# Questions on a nanobody against the head decoration protein

The target is the head decoration protein, and its sequence is: MLKRTVMHKEKLNVQVKILKSDFANYIYKDKNTNKEYLLAGTLVKAKNGEDLRETGAFVTPIGTGTQAEAVLLHDVEFKYYNDNEQATVSLEGVAYLDKLIAVGKEHPTPITVTKAELPAGITYIYKDRK

The binder is a nanobody, numbered sequentially from its first residue, and the starting sequence is: EVQLQASGGGLVQAGGSLRLSCAASGRTFSDLIMAWFRQAPGKEREFVTAIAWSPNITSYTDSVKGRFTISRDNAKNTVYLEMNSLKPEDTAVYYCATTTSDRVIPFDRPSEYDYWGQGTQVTVSS

Predicted complex (target, then binder):
């Protein structure tokens, strides 16, 4: 499992639900353990247009050209005995832009996002890490 | 469709300072990532620094941190590189670069930048 810190400062986090089938192209598989994860830093939006400030909403990945509403805060393990997974997403705060870029490259199909697709409630810094 | 003109290079003694400018024409680039790269004789082009759409979103290669400062003036479509405490190792041709892609790119990868200036020579004598 990859551990990563994607937020420099957290201001508003909420709990959401994740259905594995909604994230099929985003699943990271650990080769040593065969466990499957959705990685921290993944950009998401409400599945059915619900207000994410209300708890219990499902999220999906964003479509091309669609502005995200939140950033996944922690890696989420998909367990075969669960119908869905609970997760924390950040709606407001300061994120590490370099970490969001790195997560996009780790998807099974690498993803780059545009500035317009980034969530509106989050601002960014770039931390140069070797 | 974008042209970049780098200027401000020259000969300077070690410990001295220079300010490089990179002026863009052809479009407004306030949302674009602008970068400086440099190439010394016999070496590969290397990343120096970059600035994105916010002045807080900057990156510096380790050897220039604390000595170089990147800034932008969106009214003039110009990016500046203030270089202080110059060392002979900073001797190189300095290139500015950008891309018109609206993708959020890794700052330090030359292959991500579509448009390059002609370069300006910086020579630091010991």
């Amino acid at each position: 499992m990859l551990k990563r810190t994607v937020m420099h400062k957290e201001k508003l986090n909420v709990q959401v639900k994740i259905l594995k089938s909604d994230f099929a192209n985003y699943i990271y598989k650990d080769k040593n353990t065969n466990k499957e994860y959705l990685l921290a830093g993944t950009l998401v939006k409400a599945k059915n247009g619900e207000d994410l400030r209300e708890t219990g909403a499902f999220v999906t990945p964003i479509g091309t050209g669609t502005q995200a509403e939140a950033v996944l805060l922690h890696d989420v393990e998909f367990k075969y005995y669960n119908d869905n997974e609970q997760a924390t997403v950040s709606l407001e705060g300061v994120a590490y832009l370099d970490k969001l870029i790195a997560v996009g490259k780790e998807h099974p199909t690498p993803i780059t996002v545009t500035k317009a697709e980034l969530p509106a409630g989050i601002t960014y810094i770039y931390k140069d890490r070797k | 469709e974008v042209q970049l003109q780098a200027s401000g290079g020259g000969l300077v003694q070690a410990g001295g300072s220079l300010r490089l400018s990179c002026a863009a024409s052809g479009r407004t680039f306030s949302d674009l990532i602008m970068a400086w790269f440099r190439q010394a004789p016999g070496k590969e082009r290397e990343f120096v620094t970059a600035i994105a759409w916010s002045p807080n979103i900057t990156s510096y290669t380790d050897s220039v941190k604390g000595r170089f400062t990147i800034s932008r003036d969106n009214a003039k479509n110009t990016v500046y590189l203030e270089m202080n405490s110059l060392k002979p190792e900073d001797t190189a041709v300095y290139y500015c670069a950008t891309t018109t892609s609206d993708r959020v790119i890794p700052f330090d990868r030359p292959s991500e930048y579509d448009y390059w200036g002609q370069g300006t020579q910086v020579t630091v004598s010991s």

The complexes and all effects on binding described here are computed by a structure prediction model, not measured.

## 1. I105->G + F107->Y

Suppose I105->G + F107->Y were introduced into the binder. What would happen to its binding?

Prediction: It would probably weaken. Both positions are in CDR3. I105 makes only slight contact with the target's I101, and G105 makes none that lasts. Y107 keeps F107's contact with Y126 and adds D98, but the whole pose shifts and V104 loses T114. Lost hydrophobic surface at 105 may contribute, though the pair cannot be separated. The starting design remains the current lead.

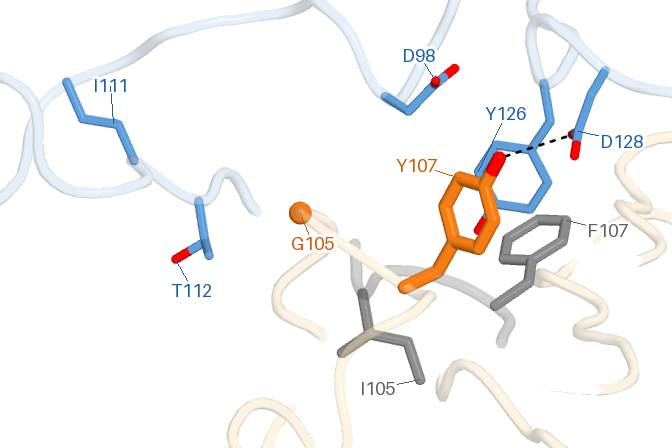
Close-up of I105->G + F107->Y near target residues D98, I111, T112, Y126 and D128, with the old side chains gray, the new ones orange and the target blue. These views use one predicted model apiece and draw its polar contacts as dashes; the text goes by what most predictions agree on, which may be fewer bonds.

## 2. S101->K + D102->E

I wonder if you could help me understand the effect of S101->K + D102->E on how well the binder recognises the target.

Prediction: Recognition improves. In CDR3, neither S101 nor K101 holds a steady target contact. D102 sits against T114 and shares a backbone-backbone hydrogen bond with K115; E102 has only loose contact with V113, T114 and K115. The contacts do not explain the gain, and neither mutation can claim it alone. Both are carried forward in the new current lead.

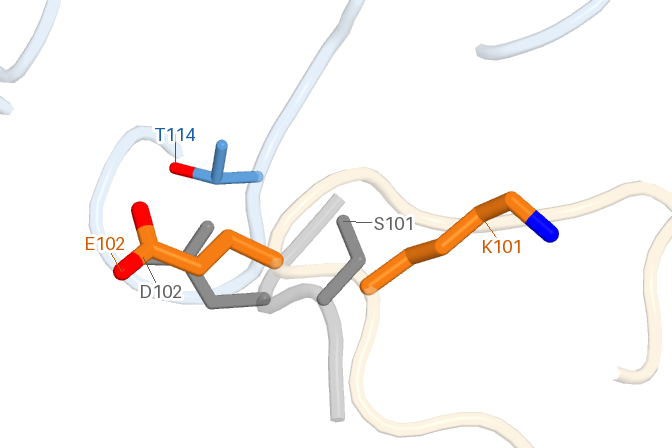
Close-up of S101->K + D102->E, with target residue T114.

## 3. I57->V

Comment on whether I57->V favours or disfavours binding to the target.

Prediction: It disfavours binding, by a large margin. I57, in CDR2, rests against the target's Y124. With V57 the model no longer places the binder reliably, so no new contacts can be read. V is hydrophobic too, but smaller, and may fill this spot less well. The current lead keeps I57.

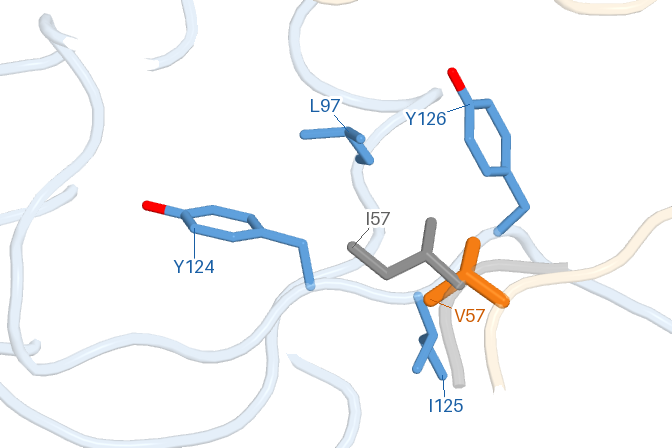
Close-up of I57->V, with target residues L97, Y124, I125 and Y126.

## 4. V104->I + F107->W + R109->H

Suppose V104->I + F107->W + R109->H were introduced into the current lead. What would happen to its binding?

Prediction: It would probably weaken. Yet I104 keeps V104's contacts with L97, I101 and T114 and its backbone hydrogen bond with V113, and also reaches V113's side chain and L118. W107 retains the contact with Y126 and the backbone hydrogen bond. H109 removes a positive charge that sat near the target's K105. The one visible loss is W53's contact with L97, which hardly accounts for the result. The current lead is unchanged.

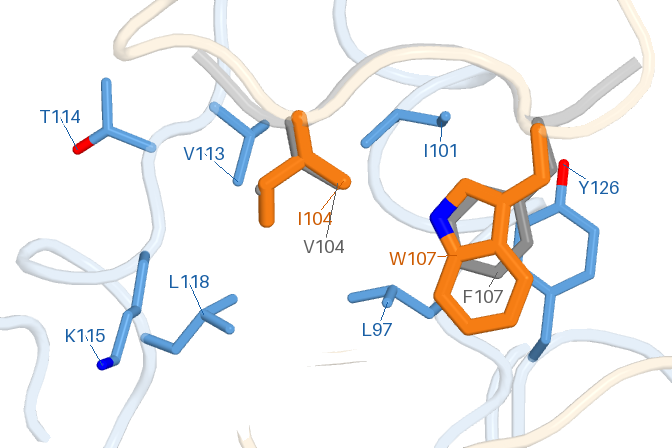
Close-up of V104->I + F107->W, with target residues L97, I101, V113, T114, K115, L118 and Y126.

## 5. T58->F + V104->P + F107->Y

I wonder if you could help me understand the effect of T58->F + V104->P + F107->Y on recognition of the target.

Prediction: Recognition suffers badly. The model loses confidence in where the binder sits. Before the change, T58 has slight contact with Y126, V104 touches L97, I101 and T114 and hydrogen-bonds with V113 through its backbone, and F107 lies against Y126. P104 is a plausible culprit, since proline has no backbone N-H to offer a hydrogen bond, but the three mutations are not separated. None is kept.

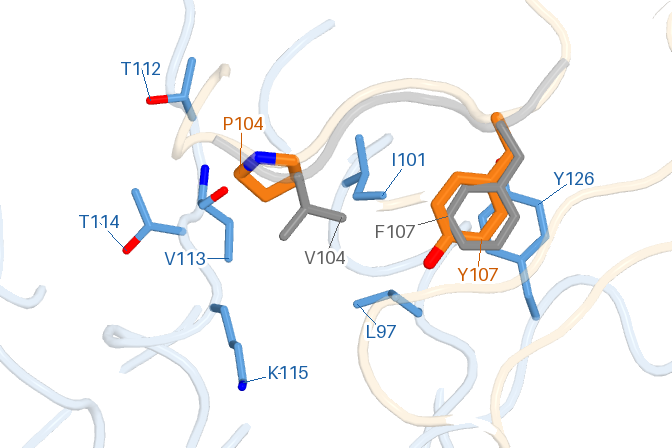
Close-up of V104->P + F107->Y, laid onto the earlier design's pose, with target residues L97, I101, T112, V113, T114, K115 and Y126.

## 6. S59->D

Comment on whether S59->D favours or disfavours binding to the target.

Prediction: It favours binding. S59, in CDR2, touches only Y126. D59 keeps that contact and adds K127, with which it forms a salt bridge; nearby, I57 also gains Y126. A negative charge facing a positive lysine is the likely reason. D59 joins the current lead.

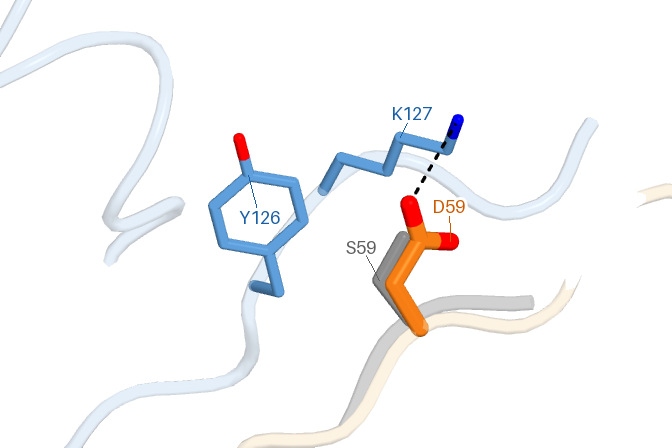
Close-up of S59->D, with target residues Y126 and K127.

## 7. W53->D + I57->M

Suppose W53->D + I57->M were introduced into the current lead. What would happen to its binding?

Prediction: It would likely weaken greatly, with no dependable placement left. In CDR2, W53 covers L97, K115 and L118, while I57 covers Y124 and Y126. Swapping a large aromatic for a small charged residue probably strips away hydrophobic contact, though M57 may share the blame. The current lead keeps W53 and I57.

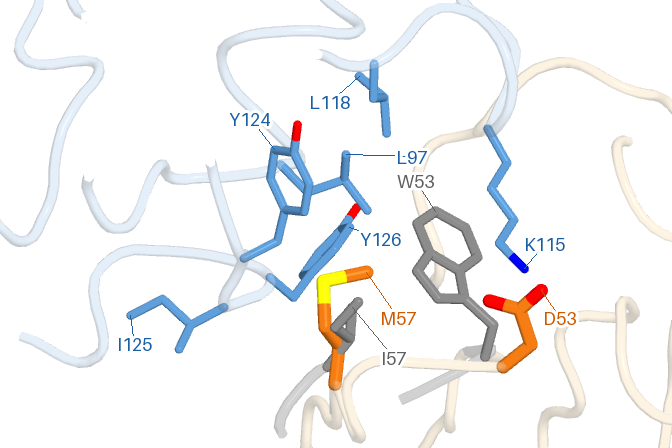
Close-up of W53->D + I57->M, laid onto the earlier design's pose, with target residues L97, K115, L118, Y124, I125 and Y126.

## 8. W53->V + E102->Y

I wonder if you could help me understand how W53->V + E102->Y affects the binder's recognition of the target.

Prediction: Recognition suffers severely, and again the binding pose becomes unreliable. V53 stays hydrophobic but is much smaller than the W that spans L97, K115 and L118, a likely handicap. E102 had only light contact with V113, T114 and K115. This pair alone cannot show which mutation matters more. The current lead stands.

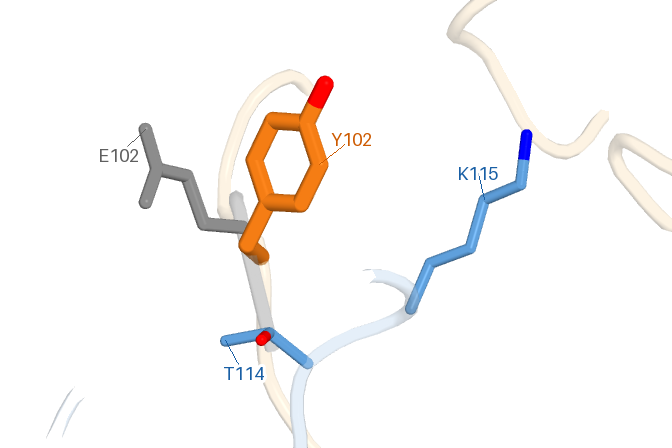
Close-up of E102->Y, laid onto the earlier design's pose, with target residues T114 and K115.

## 9. D31->P + T58->N + F107->E

Comment on whether D31->P + T58->N + F107->E favours or disfavours binding to the target.

Prediction: It disfavours binding strongly. P31, in CDR1, loses D31's salt bridge with K115. E107 loses both the contact with Y126 and the backbone hydrogen bond to it. N58 touches Y126 and R129 as lightly as T58 did. D59 gains a salt bridge with R129, but this does not rescue the design. Losing the charge pair at 31 and the aromatic ring at 107 plausibly costs most. The current lead is unchanged.

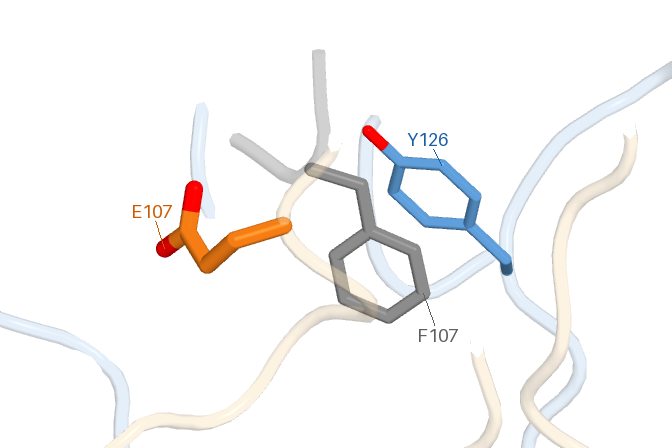
Close-up of F107->E, with target residue Y126.

## 10. D59->A + F107->K

Suppose D59->A + F107->K were introduced into the current lead. What would happen to its binding?

Prediction: It would probably weaken a great deal, with the pose no longer trustworthy. A59 cannot form D59's salt bridge with K127, and K107 replaces the aromatic ring that lies against Y126. Either loss could matter; the pair does not say which. Both original residues stay in the current lead.

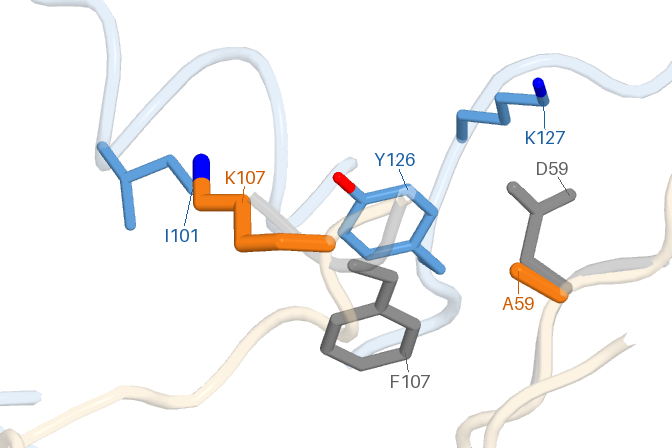
Close-up of D59->A + F107->K, laid onto the earlier design's pose, with target residues I101, Y126 and K127.

## 11. N56->M + D59->E + F107->Y

I wonder if you could help me understand what N56->M + D59->E + F107->Y does to recognition of the target.

Prediction: Recognition suffers greatly, and the model cannot settle the pose. This is instructive because E59 keeps the negative charge and Y107 keeps an aromatic ring. Perhaps the longer E fits less well opposite K127, but M56, replacing an N with slight contact to Y124 and I125, could equally be involved. The current lead remains.

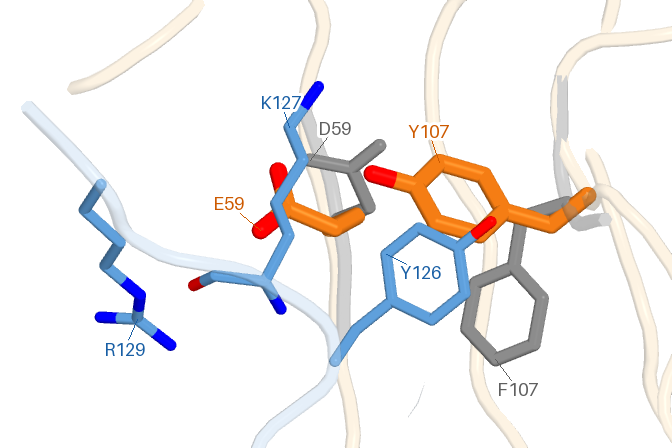
Close-up of D59->E + F107->Y, laid onto the earlier design's pose, with target residues Y126, K127 and R129.

## 12. I57->L

Comment on whether I57->L favours or disfavours binding to the target.

Prediction: It does neither; binding looks about the same. L57 keeps I57's contacts with Y124 and Y126 and adds L97 and I125, while F107 also gains L97. L and I are similar in size and hydrophobicity, which fits the even result, although the extra contacts bring no clear benefit. The current lead retains I57.

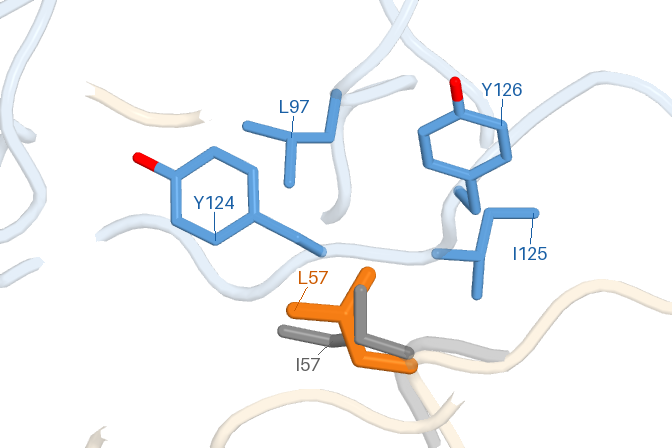
Close-up of I57->L, with target residues L97, Y124, I125 and Y126.

## 13. E102->Y

Suppose E102->Y alone were introduced into the current lead. What would happen to its binding?

Prediction: It would likely weaken, though the pose survives. Y102 gains a backbone-backbone hydrogen bond with K115, and V104 gains V113, but W53 loses L97. Removing a negative charge near K115 may be unhelpful. Since the earlier pairing with W53->V fared far worse, the loss of W53 probably mattered there. E102 stays in the current lead.

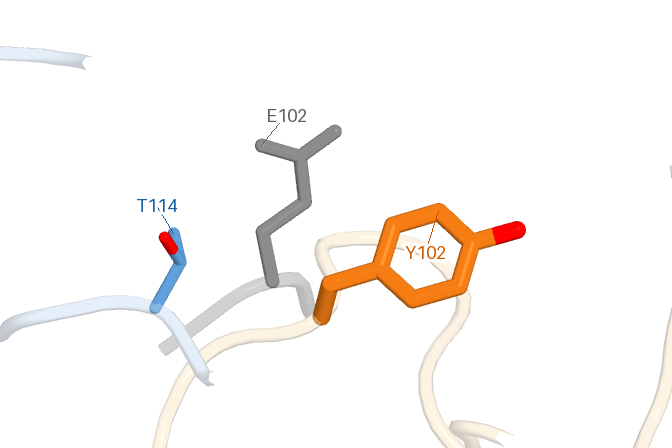
Close-up of E102->Y, with target residue T114.

## 14. D59->F + R103->N + V104->W

I wonder if you could help me understand the effect of D59->F + R103->N + V104->W on recognition of the target.

Prediction: Recognition suffers heavily, with no reliable pose. F59 gives up the charge that pairs with K127, N103 replaces an R lying against T112, and W104 puts a much bulkier side chain where V104 meets L97, I101 and T114. The lost charge and the added bulk are both reasonable suspects, but they are not separated. The current lead is unchanged.

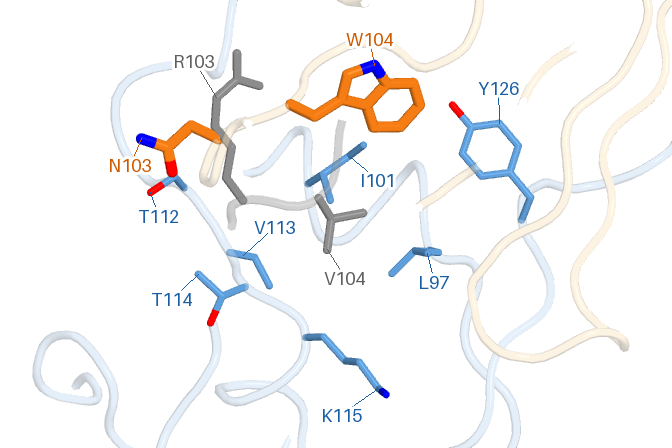
Close-up of R103->N + V104->W, laid onto the earlier design's pose, with target residues L97, I101, T112, V113, T114, K115 and Y126.

## 15. R103->K + F107->H

Comment on whether R103->K + F107->H favours or disfavours binding to the target.

Prediction: It disfavours binding by a large margin, and the placement becomes uncertain. K103 preserves the positive charge of R103, which touches T112. H107 is a smaller, more polar ring than the F beside Y126, so it is the likelier weak point, though that is only an inference from a pair. Neither mutation is kept.

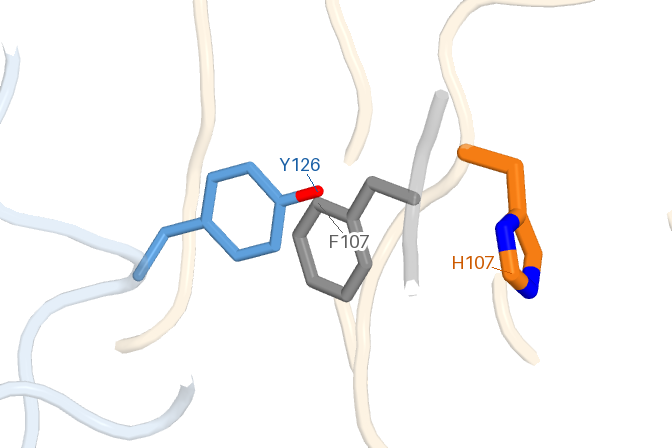
Close-up of F107->H, with target residue Y126.

## 16. D59->S + E102->D

Suppose D59->S + E102->D were introduced into the current lead. What would happen to its binding?

Prediction: It would probably weaken greatly. S59 still touches Y126 but loses K127 and the salt bridge, and I57 loses Y126. D102 rests against T114, and V104 gains V113. The missing charge pair at 59 is a sensible explanation, with an unknown share from D102. The current lead keeps D59 and E102.

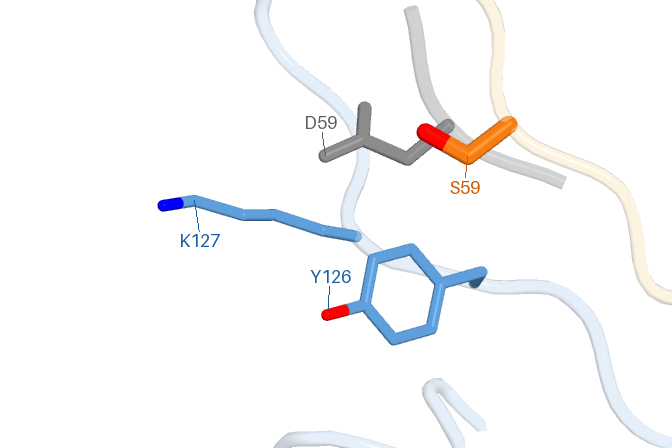
Close-up of D59->S, with target residues Y126 and K127.

## 17. I57->L + K101->S + R103->K

I wonder if you could help me understand the effect of I57->L + K101->S + R103->K on how well the binder recognises the target.

Prediction: Recognition improves. L57 reaches L97, Y124, I125 and Y126. S101, a return to the starting residue, still has no steady contact, and K103 only grazes T112, V113 and T114. W53 trades L97 for Y124, E102 gains a backbone-backbone hydrogen bond with K115, and V104 gains V113. I57->L alone made little difference, so the gain seems to need the other changes, but their shares are unknown. All three are carried forward.

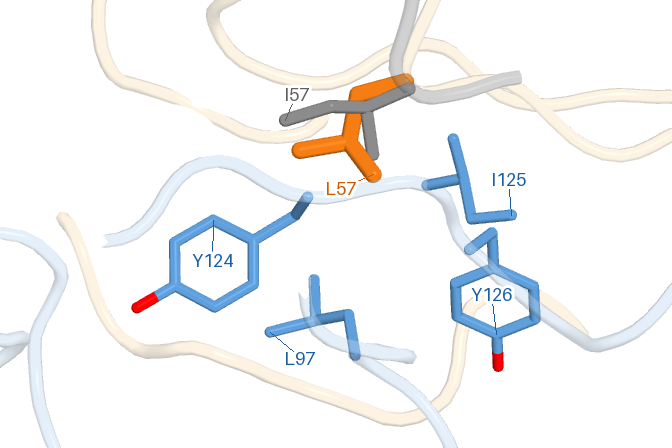
Close-up of I57->L, with target residues L97, Y124, I125 and Y126.

## 18. D59->Q

Comment on whether D59->Q favours or disfavours binding to the target.

Prediction: It disfavours binding strongly. Q59 keeps contact with Y126 and gains a hydrogen bond to it, but loses K127 and the salt bridge. W53 moves from Y124 back to L97, and E102 gains T114. Q is polar but uncharged, so the missing negative charge is the probable reason. The current lead keeps D59.

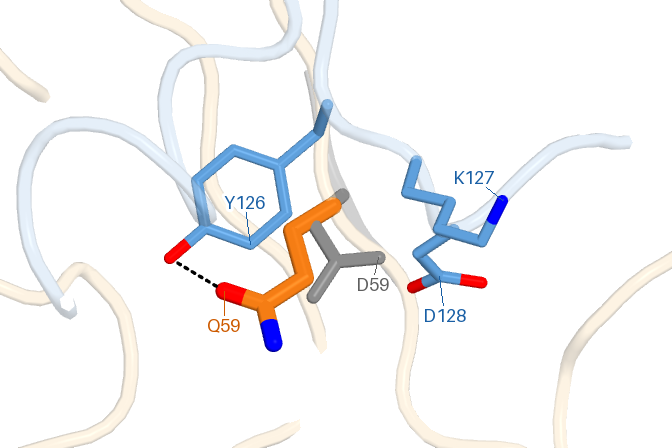
Close-up of D59->Q, with target residues Y126, K127 and D128.

## What does this target want from a binder?

The best design overall is the lead from candidate 17, which differs from the start by I57->L, S59->D, D102->E and R103->K and is predicted to bind far better. Its sequence is: EVQLQASGGGLVQAGGSLRLSCAASGRTFSDLIMAWFRQAPGKEREFVTAIAWSPNLTDYTDSVKGRFTISRDNAKNTVYLEMNSLKPEDTAVYYCATTTSEKVIPFDRPSEYDYWGQGTQVTVSS

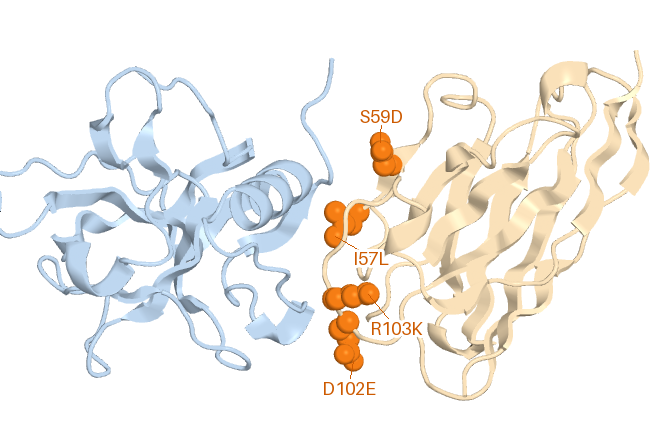
The whole final complex, with the target pale blue, the binder pale orange and the side chains that differ from the start shown as orange spheres.

The predictions favor a negative charge at 59, facing the target's K127. D is the clearest choice: S and Q both fare worse, and A, F and E fail in combinations. At 57 they favor I or L against Y124 and Y126, and disfavor the smaller V.

At 53, keep the large aromatic W; D and V appear only in failed combinations. At 104, V suits the hydrophobic patch of L97 and I101, while I, P and W all sit in weaker combinations. F107, beside Y126, is also best left alone: Y, W, E, K and H never help, though none is tested by itself.

E at 102 is favored over Y, while its advantage over D is less certain. D31 pairs with K115 and looks worth keeping, on evidence from one combination. Position 103 seems to accept R or K. Above all, avoid giving up the charge at 59 or trimming the hydrophobic side chain at 57.